Side-chain replacements in an antibody Fv against a nickel-binding protein

The target is a nickel-binding protein from Paraburkholderia, possibly one domain of it.

Target sequence: MSYVVVERSFPTPQSDADLSVVEDRLAACSDLHGIVWKRSVVSIDRMHMICEYEAPDAETVRKVQREGSSVFDHIWSGDVIES

Starting Fv, with heavy (HC) and light (LC) chains each numbered sequentially: VH: EVQLVESGGGLIQPGGSLRLSCVVSGFDIKKYNMSWIRQAPGKGLEWVSVIYGKDSTEYADSVKGRFTISRDSSQNTLYLQMNSLRAEDTAVYYCARIEIDSLAWGQGTLVTVSS VL: DIQMTQSPSPLSASVGDRVTITCQASQDIDDDLNWYQQKPGKAPKLLIHDASTLQAGVPSRFSGSGSGTDFTFTISSLQPEDIATYYCQQLYRLPWTFGGGTKVEIK

This is the structural model for those sequences.
């Protein structure tokens, strides 16, 4: 299991409903492939977003994003450092 | 064993309506993203629509506003409601289960739109 | 929309020939490309996913390569049962689009 980060940029500000659609598109495939959403941070202007997952690897997360037609800029694995 | 069986195709006049069904077995339809893909006779393949696990949907521009994808999880069945049919909608319609690295296809059902 | 341009179409070859089919995407699609075989009257069958990964049970004479915009599908030694139409498909972004197909025939 790896900790995986997805960076997203949107061409327009995203409402809560818009973000719910993103989650809906990812849910089934994520469940099938052992991807667990941990948290997301949305920018104040609602045009940028960081999503964090526990997953088998970053490539699995990328494929799930493609199947769900999700917008993303970068996907990478990392270690968590908390305060 | 995974099976997808389409039905409901037939001959219809332009402007008519038809509902396709795809009964699946060997898996729970609610746990997968599902799609319709079509192929006009003697032509290539065209994606039509997708329904995601929490029922969000997307459509090809050529069918948007006329077709509706849906499913009934209690009957393990996927539907495609086709309204305002046109001659260019004539095709074999395939039900597909979307998998991360593969697709499971049904055998298809033929829809012919002709006056 | 991402356009997939496939060539040649059609293609005639002899048994034992090396057959090459190309597919060009209108933009960079990473390796998010599949190859399908379709025999007359049958549903398409996935042969290769992620540009180069062979599906289980698919004969090793089939192969795929490429990334970005240019992709190649190869049959190393054409067999009579390989008479079919072959399609590429991108899964990079909706709408998922297919190449126009290459009908492979035996001379």
């Amino acid at each position: 299991m790896s900790y995986v980060v997805v960076e997203r940029s949107f061409p327009t500000p995203q409402s809560d409903a818009d973000l719910s659609v993103v989650e809906d598109r990812l849910a089934a495939c994520s469940d099938l492939h052992g991807i667990v959403w941990k948290r997301s941070v949305v920018s104040i202007d609602r045009m940028h977003m960081i999503c964090e997952y526990e997953a088998p690897d970053a490539e699995t997360v990328r494929k799930v994003q493609r199947e769900g037609s999700s917008v993303f800029d970068h996907i990478w694995s990392g270690d968590v450092i908390e305060s | 064993e995974v099976q997808l069986v389409e039905s409901g195709g037939g001959l219809i006049q332009p402007g008519g309506s038809l509902r396709l069904s795809c009964v699946v077995s060997g898996f729970d339809i609610k746990k997968y993203n599902m799609s319709w893909i079509r192929q006009a006779p003697g032509k290539g393949l065209e994606w039509v629509s997708v329904i995601y696990g929490k029922d969000s949907t997307e459509y090809a521009d050529s069918v948007k506003g006329r077709f509706t994808i849906s499913r009934d999880s209690s009957q393990n069945t996927l539907y495609l409601q086709m309204n305002s049919l046109r001659a260019e909608d004539t095709a074999v319609y395939y039900c597909a289960r979307i998998e991360i690295d593969s697709l499971a296809w049904g055998q298809g059902t033929l829809v012919t739109v002709s006056s | 929309d991402i356009q997939m341009t496939q060539s040649p179409s059609p293609l005639s070859a002899s048994v034992g020939d090396r057959v090459t089919i190309t597919c060009q995407a209108s933009q960079d699609i990473d390796d998010d490309l599949n190859w399908y075989q379709q025999k007359p009257g049958k549903a398409p069958k996935l042969l290769i996913h992620d540009a180069s990964t062979l599906q289980a049970g698919v004969p090793s004479r089939f192969s795929g390569s490429g990334s970005g915009t240019d992709f190649t599908f190869t049959i190393s030694s054409l067999q009579p049962e390989d008479i079919a139409t072959y399609y590429c498909q991108q899964l990079y972004r909706l709408p998922w689009t297919f190449g126009g197909g290459t009908k492979v025939e035996i001379k």

However plausible they look, the structures and binding effects described here are computed, not measured.

1. If you make HC Tyr32→Leu/LC Asp32→Ser in this binder, predicted binding to the target drops sharply. In the parent sequence, HC Tyr32 of CDR-H1 rests against target Leu32, while LC Asp32 of CDR-L1 forms salt bridges with target Arg62 and Arg66. The candidate cannot be placed reliably on the target. Losing the aromatic ring, the negative charge or both could be responsible. The parent sequence stays.

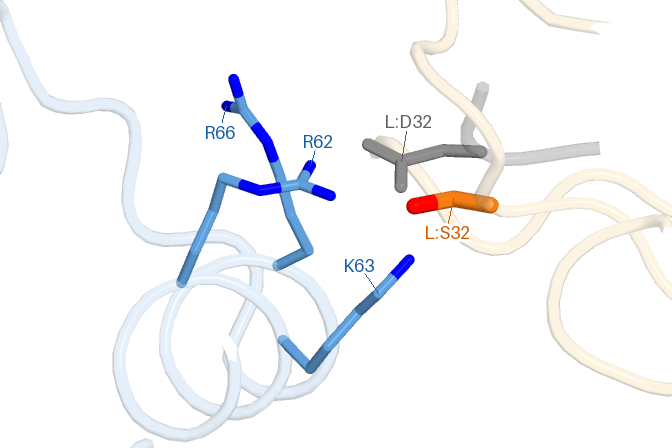
LC Asp32→Ser beside target Arg62, Lys63 and Arg66, with the old side chain gray, the new one orange and target residues blue. In every panel, a dashed line is a polar contact in that particular model; the discussion ignores those that don't recur across predictions.

2. Following HC Tyr52→Phe/HC Glu58→Tyr, the modelled complex is about equally stable. Both positions lie in CDR-H2. HC Phe52 meets target Arg25 and Gly68 as the tyrosine does, suggesting that the ring matters more than the hydroxyl. HC Tyr58 still lies against target Arg25, with a hydrogen bond in place of the glutamate's salt bridge. Elsewhere, LC Tyr92 loses its hydrogen bond to target Arg66, while LC Asp32 gains packing against that arginine. Neither replacement is kept.

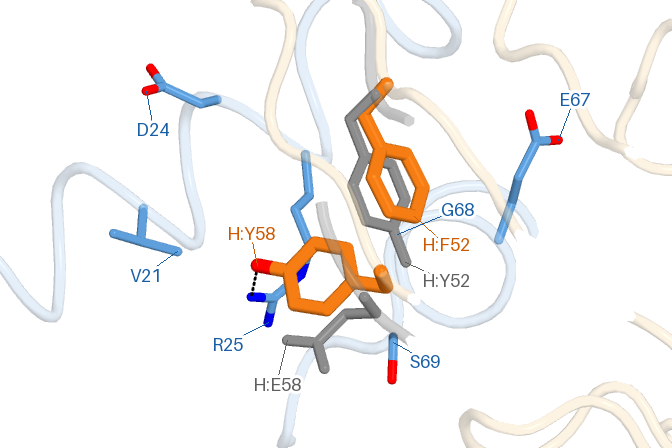
HC Tyr52→Phe/HC Glu58→Tyr with target Asp24, Arg25, Glu67 and Gly68.

3. All told, the HC Glu99→Asp/LC Arg93→Trp variant is predicted to bind the target more strongly. In CDR-H3, HC Glu99 only grazes target Glu67. The shorter aspartate hydrogen-bonds to target His33, although its charge sits close to the like charge of target Glu67. In CDR-L3, LC Arg93 has no lasting contact, whereas tryptophan spreads its broad ring over target Ser69, Ser70 and Val71. Either change could supply the gain, and this candidate becomes the parent sequence.

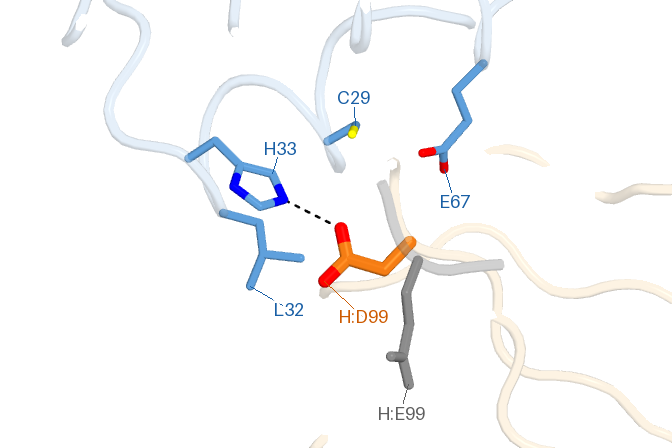
HC Glu99→Asp among target Cys29, Leu32, His33 and Glu67.

4. Note on HC Tyr32→Thr/LC Leu94→Ile: the pair weakens predicted affinity for the target. The small threonine gives up the tyrosine's contact with target Leu32 and merely brushes target Ala28. LC Ile94, in CDR-L3, preserves the leucine's packing against the target loop residue Ser69 and adds a backbone hydrogen bond to it. HC Ile100 meanwhile loses a backbone hydrogen bond to target Glu67. The missing ring is a plausible cause, though it is not tested alone. The parent sequence is unchanged.

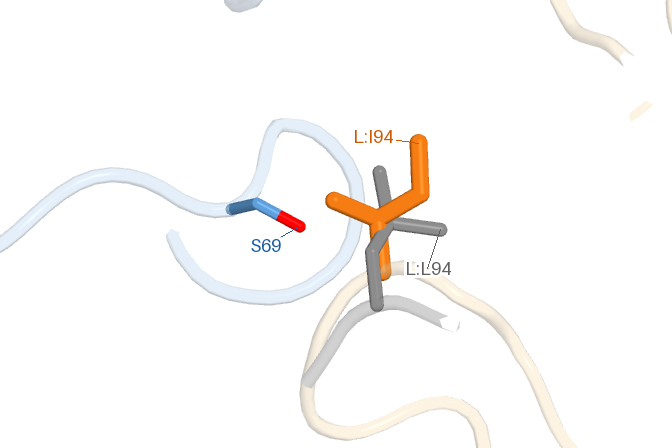
LC Leu94→Ile next to target Ser69.

5. The modelled interface after HC Lys54→Trp is much less stable. This CDR-H2 lysine lies along target Asp24 and Ala27, on the surface of a helix, and the tryptophan candidate yields no trustworthy arrangement of the complex. A slender, flexible, positive side chain probably suits this acidic spot better than a bulky, rigid ring. HC Lys54 is retained.

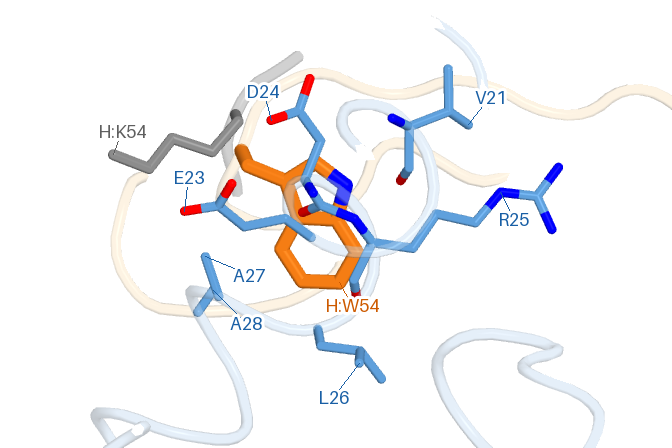
HC Lys54→Trp laid onto the earlier design's pose, near target Asp24, Arg25 and Ala27.

6. Introducing HC Asn33→Arg into the binder greatly lowers its predicted affinity. The CDR-H1 asparagine hydrogen-bonds to target Glu67. Arginine forms a salt bridge with that glutamate, presses against it and target Cys29, and hydrogen-bonds to the backbone of target Arg25, Val64 and Glu67. Nearby, HC Lys54 loses touch with target Ala27 as CDR-H2 gains contacts with target Asp24. These contacts do not explain the decline; perhaps wedging a long, charged group between helices carries a cost of its own. HC Asn33 stays.

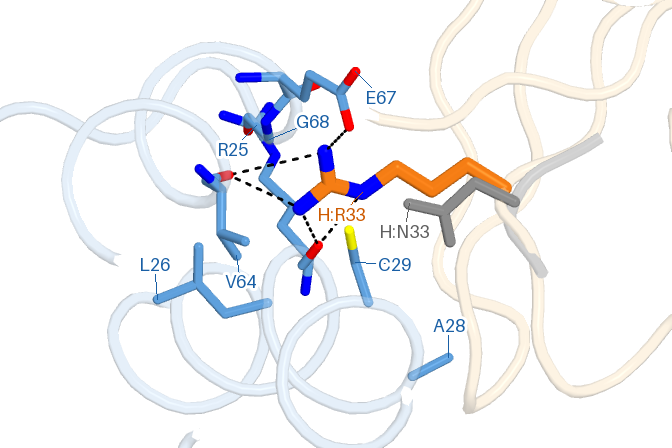
HC Asn33→Arg among target Arg25, Cys29, Val64 and Glu67.

7. If you make HC Tyr32→Phe/HC Lys54→Asn, computed binding falls steeply. No dependable placement emerges, so the fate of the contacts with target Leu32, Asp24 and Ala27 is unknown. Phenylalanine preserves the ring at HC position 32, whereas asparagine removes both length and charge at HC position 54. Together with candidate 5, this casts suspicion on losing the lysine, without clearing the phenylalanine. Both replacements are dropped.

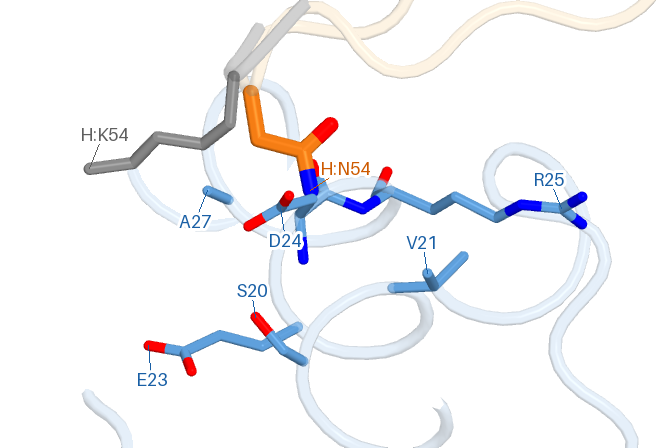
HC Lys54→Asn laid onto the earlier design's pose, near target Glu23, Asp24 and Ala27.

8. Following HC Ile98→Arg, the complex is predicted to be more stable. Isoleucine at this CDR-H3 position offers target Glu67 only a nonpolar surface. Arginine keeps that packing and adds a salt bridge, the likely source of the gain. HC Asp99 now nestles against target His33 and is no longer close to the charge of target Glu67, while HC Ile100 loses its backbone hydrogen bond to that glutamate but reaches target Cys29. Compare candidate 6: an arginine pairs with the same glutamate from another position, with the opposite result. HC Arg98 joins the parent sequence.

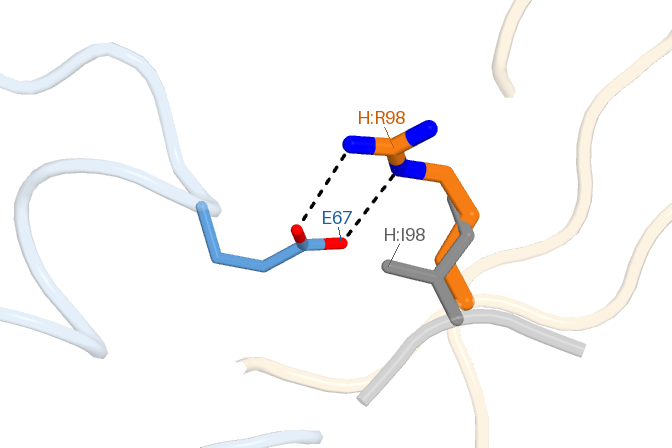
HC Ile98→Arg beside target Glu67.

9. All told, the HC Ser56→Thr variant is expected to bind much as the parent sequence does. Both side chains offer a hydroxyl from CDR-H2, and both hydrogen-bond to target Asp24. The extra methyl group appears neither to help nor to obstruct, and the serine remains.

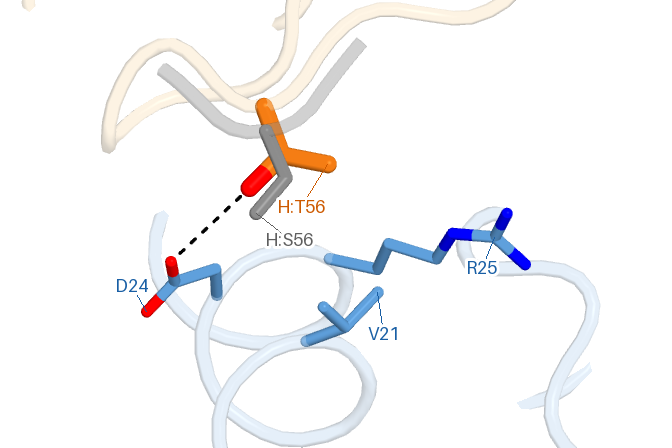
HC Ser56→Thr near target Val21, Asp24 and Arg25.

10. Note on HC Tyr32→Trp/LC Trp93→Ser: the pair improves predicted affinity for the target. HC Trp32 lies against target Leu32 as the tyrosine does, and its larger ring may cover that hydrophobic side chain better. LC Ser93 abandons the contacts with target Ser69, Ser70 and Val71 and makes no steady ones of its own. That packing therefore seems dispensable, which hints that HC Asp99 matters in candidate 3. Neither replacement can be credited separately, and both enter the parent sequence.

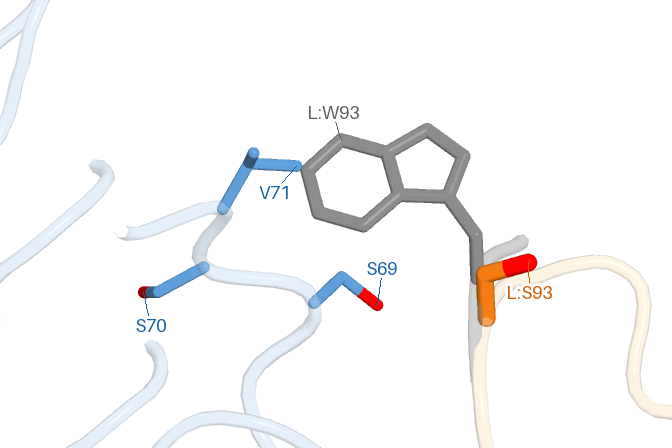
LC Trp93→Ser beside target Ser69, Ser70 and Val71.

11. The interface after HC Tyr52→Ser/HC Arg98→His is predicted to be far less stable. In the parent sequence, HC Tyr52 lies against target Arg25 and Gly68 and hydrogen-bonds to the backbone of target Glu67, whose side chain pairs with HC Arg98. The candidate has no convincing position on the target. Serine lacks the ring, and histidine is shorter than arginine and mostly uncharged, so both changes could undermine this region. Neither is carried forward.

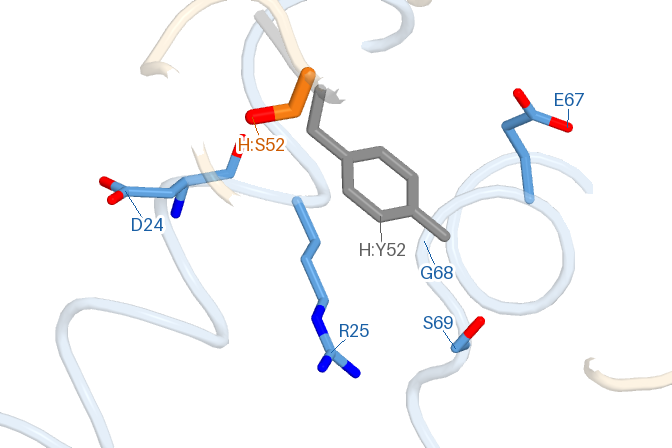
HC Tyr52→Ser laid onto the earlier design's pose, near target Arg25, Glu67 and Gly68.

12. Introducing HC Lys31→Arg leaves the binder's predicted affinity roughly where it is. The CDR-H1 lysine only skims target Ala28 and Leu32, while arginine reaches target Asp31 and forms a salt bridge. An ion pair at the rim of an interface competes with water, which may be why it brings no clear benefit. The lysine is kept.

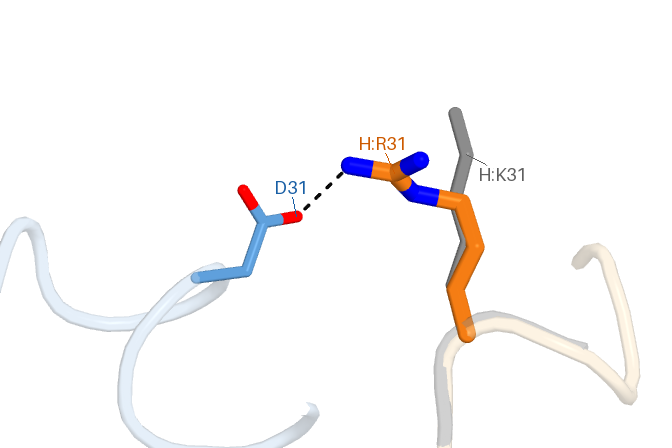
HC Lys31→Arg beside target Asp31.

13. If you make HC Lys31→Ala/LC Asp31→Trp, predicted binding stays about level. Alanine touches target Ala28 and Leu32 as lightly as lysine does. In CDR-L1, LC Asp31 forms a salt bridge with target Arg62 but also sits near the negative target Glu59. Tryptophan leans against both and hydrogen-bonds to the glutamate. New packing and relief of repulsion plausibly offset the lost salt bridge. The parent sequence stands.

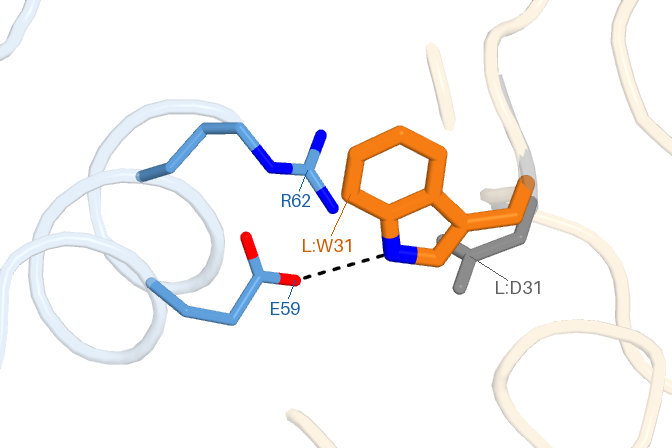
LC Asp31→Trp with target Glu59 and Arg62.

14. Following HC Tyr52→Gly/LC Asp32→Asn, the computed complex is far less stable. Glycine removes the side chain that meets target Arg25, Glu67 and Gly68. Asparagine keeps the aspartate's shape but not the charge that pairs with target Arg62 and Arg66. The binder's placement becomes uncertain, as in candidates 1 and 11, each of which alters one of these positions. Both are suspects, though neither is changed alone, and the candidate is set aside.

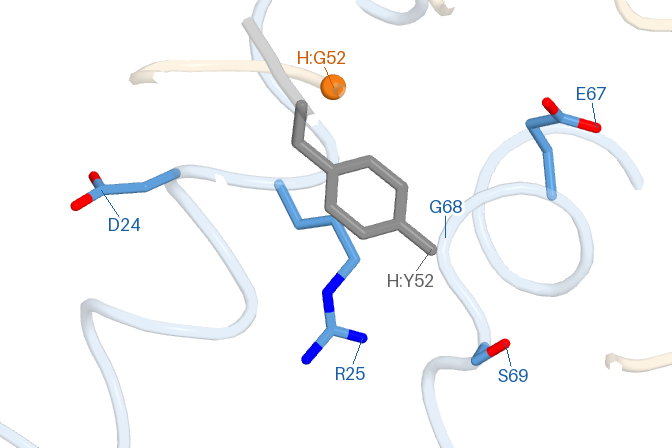
HC Tyr52→Gly near target Arg25, Glu67 and Gly68.

15. All told, the HC Tyr52→Phe/HC Ser56→Asn variant has about the same predicted affinity as the parent sequence. Phenylalanine holds on to target Arg25 and Gly68 but cannot hydrogen-bond to the backbone of target Glu67. HC Asn56 switches the serine's hydrogen bond from target Asp24 to Arg25, which it also lies against, and LC Trp96 loses contact with target Glu67. As in candidate 2, the ring seems sufficient at HC position 52. Neither replacement is adopted.

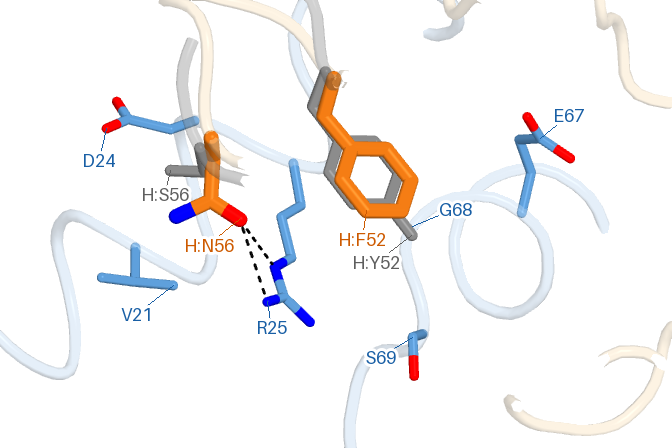
HC Tyr52→Phe/HC Ser56→Asn with target Asp24, Arg25, Glu67 and Gly68.

The best design is candidate 10, which differs from the start by HC Tyr32→Trp/HC Ile98→Arg/HC Glu99→Asp/LC Arg93→Ser. Its interface is modelled with confidence, and its predicted binding is far stronger than that of the starting Fv.

Final sequence: VH: EVQLVESGGGLIQPGGSLRLSCVVSGFDIKKWNMSWIRQAPGKGLEWVSVIYGKDSTEYADSVKGRFTISRDSSQNTLYLQMNSLRAEDTAVYYCARRDIDSLAWGQGTLVTVSS VL: DIQMTQSPSPLSASVGDRVTITCQASQDIDDDLNWYQQKPGKAPKLLIHDASTLQAGVPSRFSGSGSGTDFTFTISSLQPEDIATYYCQQLYSLPWTFGGGTKVEIK

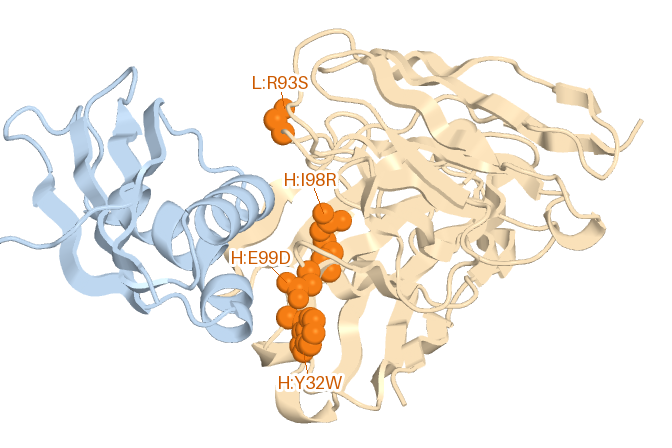
The whole final complex, with the target pale blue, the binder pale orange and side chains that differ from the start as orange spheres.

On this largely helical surface, the predictions favor arginine at HC position 98 and a compact asparagine at HC position 33, both facing target Glu67. They favor keeping HC Lys54 along target Asp24 and Ala27. Less directly, since the evidence comes from paired replacements, they favor a large aromatic at HC position 32 over target Leu32, tyrosine or phenylalanine at HC position 52 against target Arg25 and Gly68, aspartate at HC position 99 beside target His33, and a negative charge at LC position 32 for target Arg62 and Arg66.

The final model also uses LC Asp30 and Asp50 to meet the target's basic patch, LC Tyr92 against target Arg66, and hydrophobic HC Ile100 among target Cys29, His33, Lys63 and Val64, but none of these is varied. HC positions 31, 56 and 58 and LC positions 31 and 93 appear more forgiving. The predictions argue against small side chains at HC positions 32 and 52, neutralizing LC Asp32, tryptophan at HC position 54 and arginine at HC position 33, however attractive its added contacts look.